# Side-chain swaps in a minibinder against N-(5'-phosphoribosyl)anthranilate isomerase

The target was N-(5'-phosphoribosyl)anthranilate isomerase from Roseobacteraceae, possibly a single domain of it.

Target sequence: MQTLPQKAGPAHPQTLRQTLQQNCRLSNHSPNEPWLAQIFAAKAVRTGGVVRRAVRDVEREVGRARLMQEVAARGFHLIECGGQFVIVCRTSDLVVHL

Starting binder sequence: SSVIKLDFTLEDLDKLADMDSEDARILAIIAATAAVSRVKSPKERRRLRRILRKAIKKAKKEGDDDMAENLEEILEEVKRND

All structures were predicted by computer, and every outcome was calculated from the modelled interface rather than measured.

## Binder helices 2 and 4

The mutant Ile26Val + Ile30Thr + Glu77Ile was predicted to bind far more weakly than the starting design, which remained the current lead. In helix 2, Ile26 had rested on the target's Val50, Val88 and Leu94, and Ile30 on its Ile79. In helix 4, Glu77 had formed a salt bridge with target Arg52. The swaps removed both hydrophobic bulk and a negative charge, but the mutant could not be placed reliably on the target, so their separate effects were unknown.

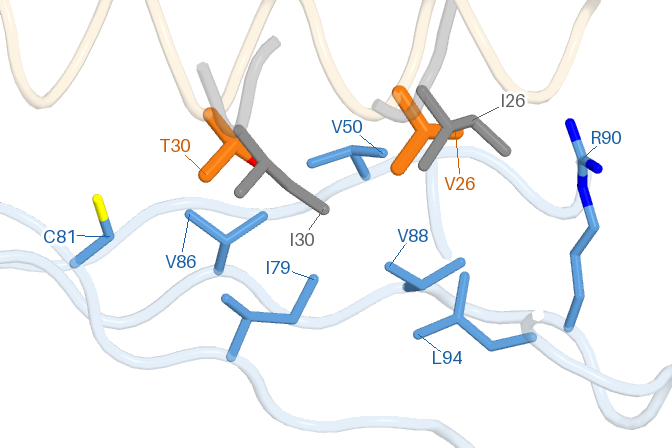
Ile26Val and Ile30Thr near target Val50, Ile79, Val88 and Leu94, with old side chains in gray, new ones in orange and target residues in blue. Each close-up shows one of several predicted models, with close polar atoms joined by dashes; the text follows the consensus of the predictions, so the two can differ.

Ser21Gly + Asp66Asn was predicted to strengthen binding and became the current lead. Loop residue Ser21 had only grazed target Val95, and glycine made no lasting contact. Asn66, in helix 4, lay against target Gly49 and hydrogen-bonded to the Val50 backbone, just as aspartate had. Binder Met67 gained contact with target Val50, while binder Ala24 left target Val96. A neutral amide may suit this uncharged stretch better than a carboxylate, although neither swap was tested alone.

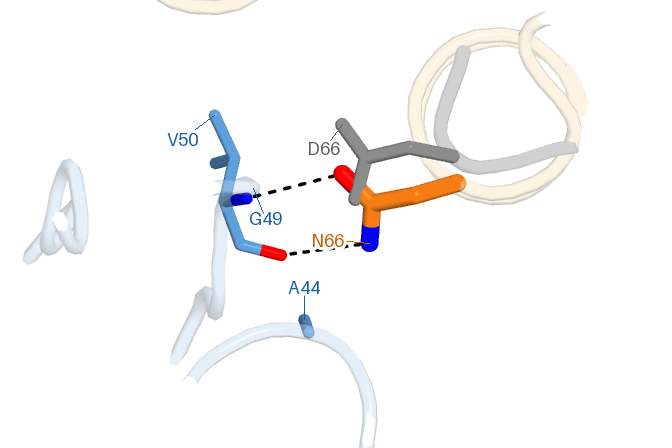
Asp66Asn beside target Ala44, Gly49 and Val50.

## The face of helix 2

With Asp23Arg + Thr33Arg, the modelled interaction got much weaker, and no trustworthy binding arrangement emerged. Binder Asp23 had formed a salt bridge with target Arg90, touched Leu94 and hydrogen-bonded to the Val95 backbone. Binder Thr33 had fitted against the target's Cys81, Gln84 and Val86. Charge repulsion from Arg90 and crowding at position 33 were both plausible causes.

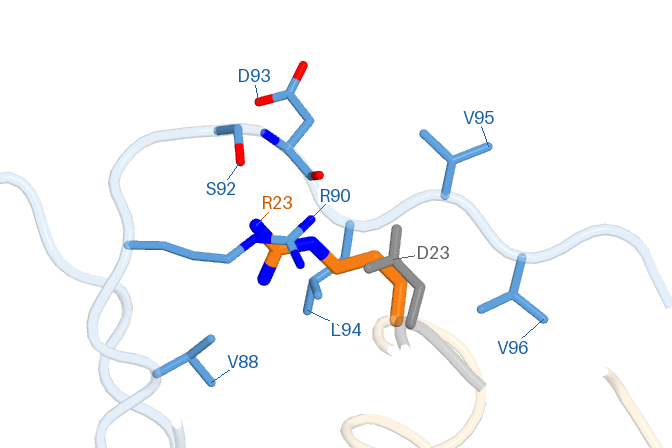
Asp23Arg near target Arg90, Leu94 and Val95, with the mutant laid onto the earlier design's pose.

Asp23Gly + Ile30Leu + Ile74Val was predicted to be strongly deleterious. Gly23 gave up the salt bridge and hydrogen bond, merely brushing target Val95 and Val96, and Val74 hardly reached target Arg52, on which isoleucine had rested. Leu30 extended its contacts from target Ile79 to Cys81 and Val86, and binder Glu22 met target Arg90. However, binder Leu16, Met19 and Ile26 lost touch with the target's Leu98, Val96 and Val50, respectively. Broader packing at position 30 apparently could not offset these losses.

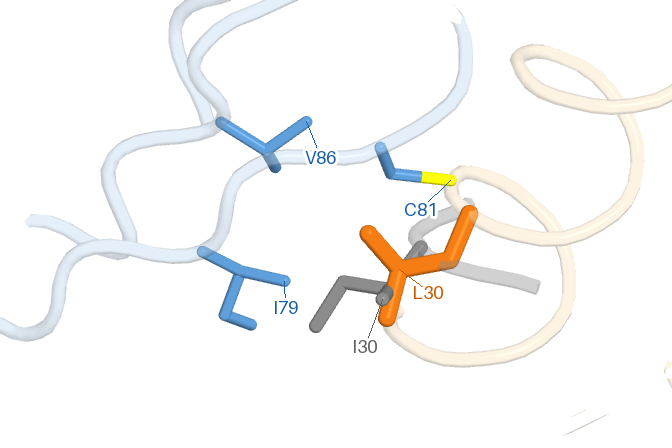
Ile30Leu against target Ile79, Cys81 and Val86.

## Around target Val50 and Arg52

Met67Tyr + Ile74Asp was predicted to weaken binding. Tyr67 did not keep methionine's contact with target Val50. Asp74 replaced packing on target Arg52 with a salt bridge, but binder Glu77 lost its own bridge to that arginine, suggesting that the new acid displaced an existing partner. Binder Leu16 also left target Leu98. New contacts from binder Asp23, Ile29 and Ser37 to the target's Val95, Arg52 and Gly82 did not make up the difference.

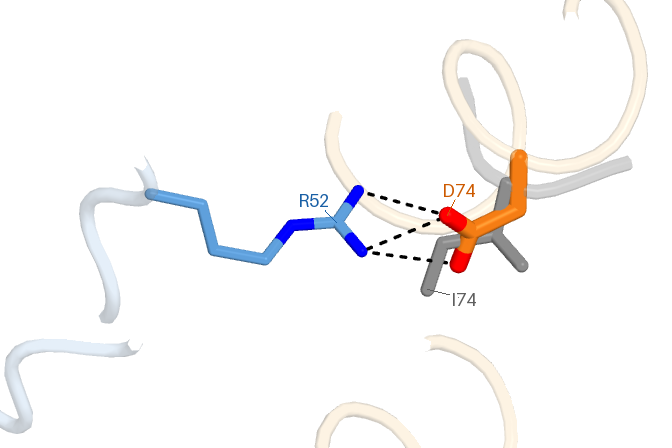
Ile74Asp beside target Arg52.

Ile26Ala + Glu73Asp was predicted to be roughly neutral, and the current lead was kept. Ala26 held on to target Val88 but no longer reached Val50 or Leu94. Asp73 barely met target Arg52, with which glutamate had formed a salt bridge, and binder Met67 left target Val50. Meanwhile, binder Asp23, Ile29 and Ile30 gained contacts with the target's Val95, Arg52 and Val86, respectively. This repacking may have compensated for the shorter side chains.

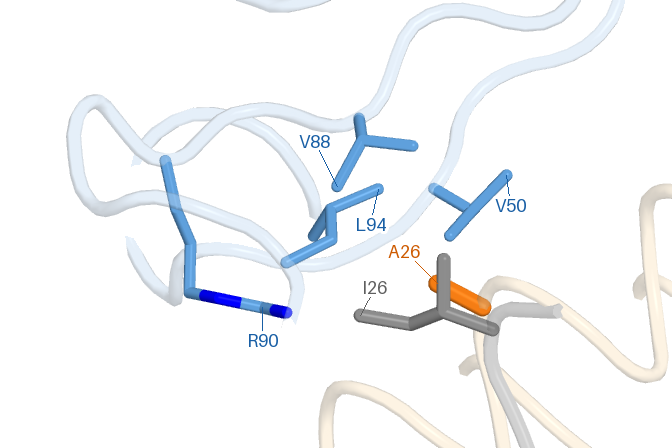
Ile26Ala facing target Val50, Val88 and Leu94.

## The target's C-terminal loop and the rim of the interface

The modelled interaction got weaker with Asp23Tyr + Met67Ala. Tyr23 lay against the target's Arg90, Leu94 and Val95 and hydrogen-bonded to its Ser92, but lacked aspartate's salt bridge and backbone hydrogen bond. Ala67 fell short of target Val50. Binder Leu16, Met19 and Ile26 also lost their respective contacts with target Leu98, Val96 and Leu94. The aromatic ring thus found partners of its own, but the binder's hold on this loop appeared looser overall.

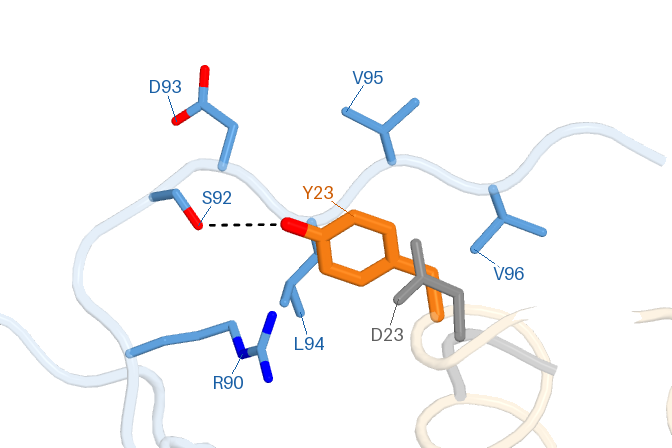
Asp23Tyr among target Arg90, Ser92, Leu94 and Val95.

Ala34Phe + Asn66Tyr + Glu77Asp was predicted to weaken binding greatly, leaving the binder's position uncertain. Binder Ala34 had sat against target Cys81, Asn66 against target Gly49 and the Val50 backbone, and Glu77 opposite target Arg52. Aromatic rings may have been too large for the close approaches at positions 34 and 66, and aspartate may have been too short at 77.

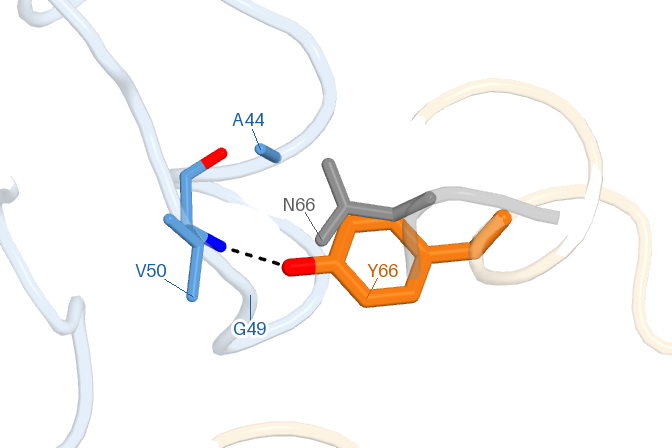
Asn66Tyr near target Ala44, Gly49 and Val50.

A large loss of binding was also predicted for Asp23Glu + Asn66Glu. Glu23 preserved the salt bridge with target Arg90, but not the Leu94 contact or the hydrogen bond to the Val95 backbone. Glu66 left the target's Gly49 and Val50 for its Lys43 and Ala44, hydrogen-bonding to the Ala44 backbone and to Thr47. Both longer side chains had abandoned their original backbone partners, which suggested that reach mattered as well as charge.

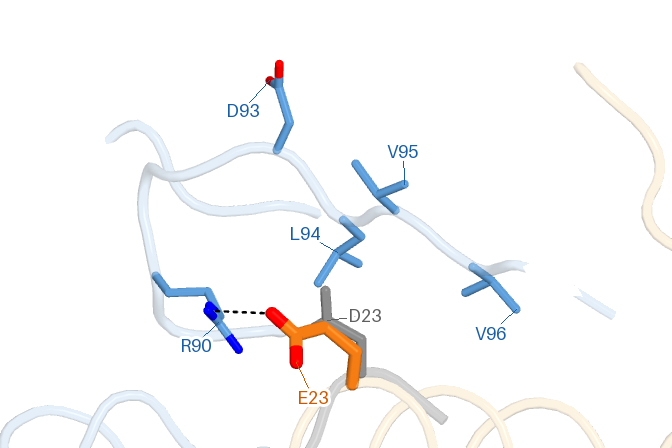
Asp23Glu beside target Arg90, Leu94 and Val95.

For Leu27Val + Glu73Trp + Glu77Tyr, the modelled interaction was much weaker and no dependable complex was obtained. Leu27, in helix 2, had touched target Val96, and both glutamates had formed salt bridges with target Arg52. Aromatic rings can stack on arginine, but here they probably could not substitute for the acids. The shorter Val27 may also have contributed.

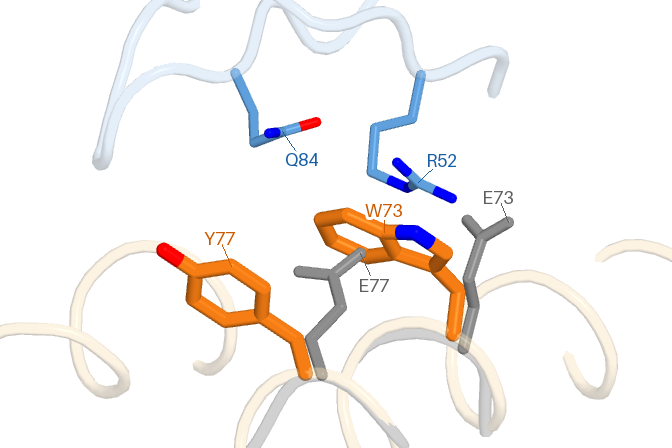
Glu73Trp and Glu77Tyr near target Arg52 and Gln84.

Asp23Val + Ala34Ser was predicted to be highly deleterious. Val23, whose side chain can form neither a salt bridge nor a hydrogen bond, only skimmed the target's Leu94, Val95 and Val96. Ser34 retained alanine's contact with target Cys81. Binder Leu16 and Met19 again lost target Leu98 and Val96, as they had with glycine or tyrosine at position 23. This pattern suggested that Asp23 helped hold the target's tail against the binder.

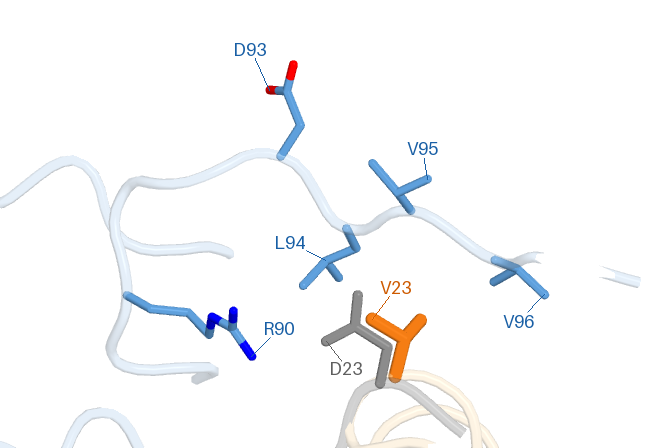
Asp23Val near target Arg90, Leu94, Val95 and Val96.

## The binder's N-terminal loop and helix 3

The modelled interaction got stronger with Ile4Met + Leu6Ala + Glu62His, and this mutant became the current lead, retaining Gly21 and Asn66. Positions 4 and 6 lay in a loop and position 62 in helix 3, and none made sustained contact with the target before or after the swaps. The contacts therefore did not explain the predicted gain. An indirect effect through the binder's fold or overall charge was possible.

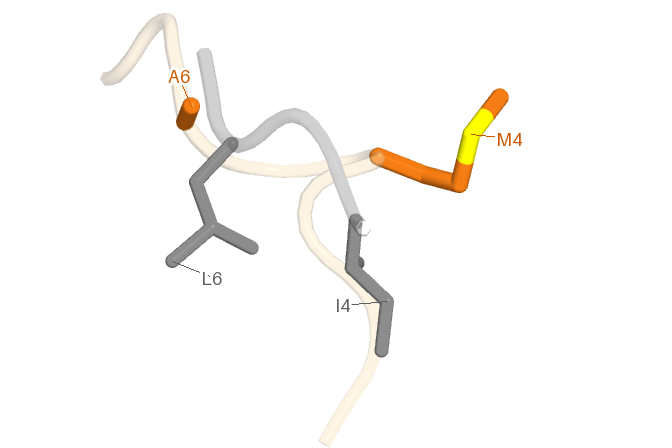
Ile4Met and Leu6Ala, with the old binder laid onto the new pose and no target residue close enough to be drawn.

## Helix 4 and neighbouring helix 2 positions

Glu73Ile + Ile74Arg + Glu77Gly was predicted to reduce binding sharply, and its placement on the target was unreliable. In the current lead, both glutamates paired with target Arg52 while Ile74 leaned against it. The swaps removed the acids and put a positive charge beside that arginine, probably turning attraction into repulsion. Glycine could also have destabilized the helix.

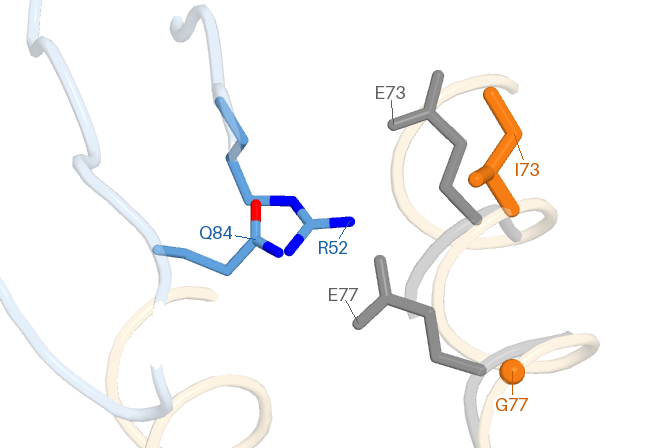
Glu73Ile and Glu77Gly near target Arg52 and Gln84, with the mutant laid onto the earlier design's pose.

Binding was predicted to be far weaker for Leu27Phe + Asn70Ile + Glu77Val. Phe27 spread from target Val96 onto Leu94 and Val95, and binder Asp12 and Leu16 gained contacts with target Leu98 and Val96. In helix 4, Ile70 touched target Val50 and Arg52 but could not reproduce asparagine's hydrogen bond to the Val50 backbone. Val77 lost the Arg52 salt bridge, and binder Asn66 no longer lay against target Gly49. The added hydrophobic contact seemed a poor exchange for these polar interactions.

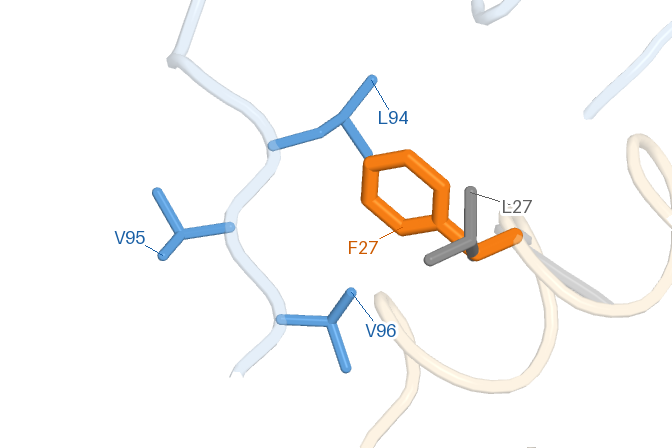
Leu27Phe against target Leu94, Val95 and Val96.

Ile29Trp + Asn70Tyr made the modelled interaction much weaker, with no well-defined binding mode. Binder Ile29 had only lightly touched target Val50 and Arg52, while Asn70 had both contacted Val50 and hydrogen-bonded to its backbone. Large rings converging on this target strand may have crowded it, and tyrosine was unlikely to preserve the hydrogen bond.

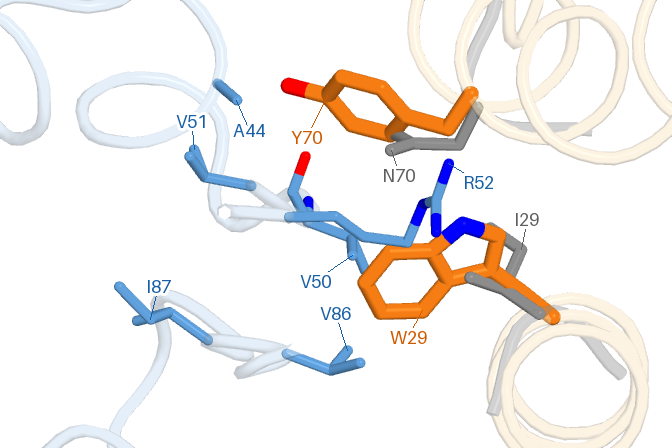
Asn70Tyr and Ile29Trp around target Val50 and Arg52, with the mutant laid onto the earlier design's pose.

## Charged and polar positions around the hydrophobic face

Lys15Asn + Ala34Arg + Glu77Tyr was predicted to be severely deleterious and gave no credible docked structure. Lys15, in helix 1, had scarcely touched target Leu98, so the other swaps were the likelier causes. Arginine may not have fitted where Ala34 met target Cys81, and tyrosine removed the charge that had paired position 77 with target Arg52.

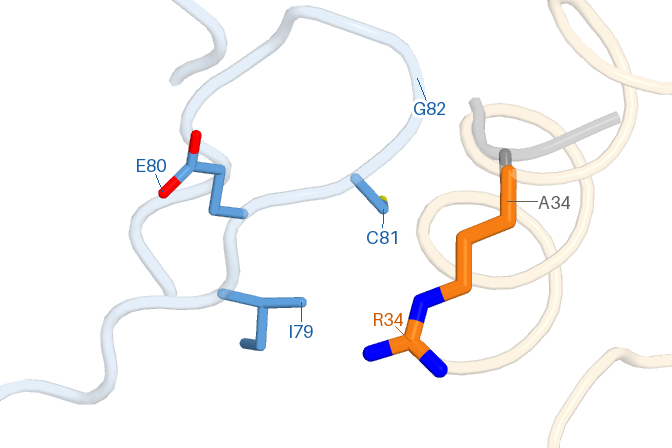
Ala34Arg near target Ile79, Cys81 and Gly82, with the mutant laid onto the earlier design's pose.

Glu22Asp + Glu73Asp + Glu77Lys was predicted to weaken binding substantially. In helix 2, Asp22 barely reached target Arg90, to which glutamate had formed a salt bridge. Asp73 kept its bridge with target Arg52, and binder Asn70 gained a hydrogen bond to that residue, but Lys77 only brushed target Arg52 and Gln84. Because Glu73Asp had earlier appeared in a neutral mutant, the shortening at position 22 and charge reversal at 77 were the more probable explanations.

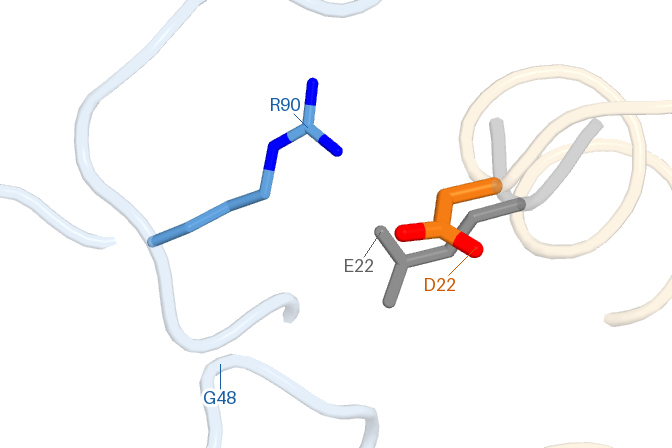
Glu22Asp near target Gly48 and Arg90.

## The complex as a whole

The best design carried Ile4Met + Leu6Ala + Ser21Gly + Glu62His + Asp66Asn. It was predicted to bind far more strongly than the starting design, and its interface was modelled with confidence.

Final binder sequence: SSVMKADFTLEDLDKLADMDGEDARILAIIAATAAVSRVKSPKERRRLRRILRKAIKKAKKHGDDNMAENLEEILEEVKRND

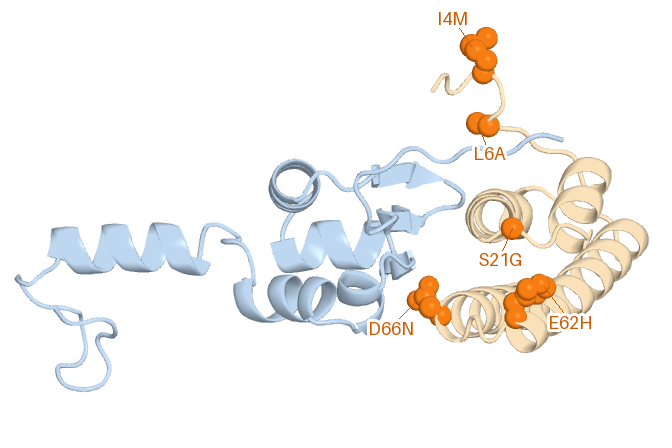
The whole final complex, with the target in pale blue, the binder in pale orange and side chains that differ from the start as orange spheres.

## What the target wanted from a binder

Every mutant combined several swaps, so preferences at single positions remained inferences. The predictions favored a hydrophobic face flanked by acids that met the target's arginines. On that face, binder Ile26 covered target Val50, Val88 and Leu94, Ile30 met Ile79, and Met67 met Val50. Binder Leu16, Met19 and Leu27 held the target's tail at Val96 and Leu98. Position 26 tolerated alanine in one repacked mutant, whereas compact Thr33 and Ala34 appeared best suited to the surface around target Cys81.

At target Arg90, the favored binder residues were Glu22 and the shorter Asp23, which also bonded to the target's Val95 backbone. At target Arg52, they were Glu73 and Glu77, with hydrophobic Ile74 alongside. Every mutant that replaced Asp23 or Glu77 had weaker predicted binding, even when the replacement was another acid. Small neutral amides at binder positions 66 and 70 supplied hydrogen bonds to the target's Val50 backbone.

The predictions disfavored positive charges facing either arginine, bulky side chains at binder positions 33, 34, 66 and 70, and extra packing gained at the cost of these salt bridges and backbone hydrogen bonds.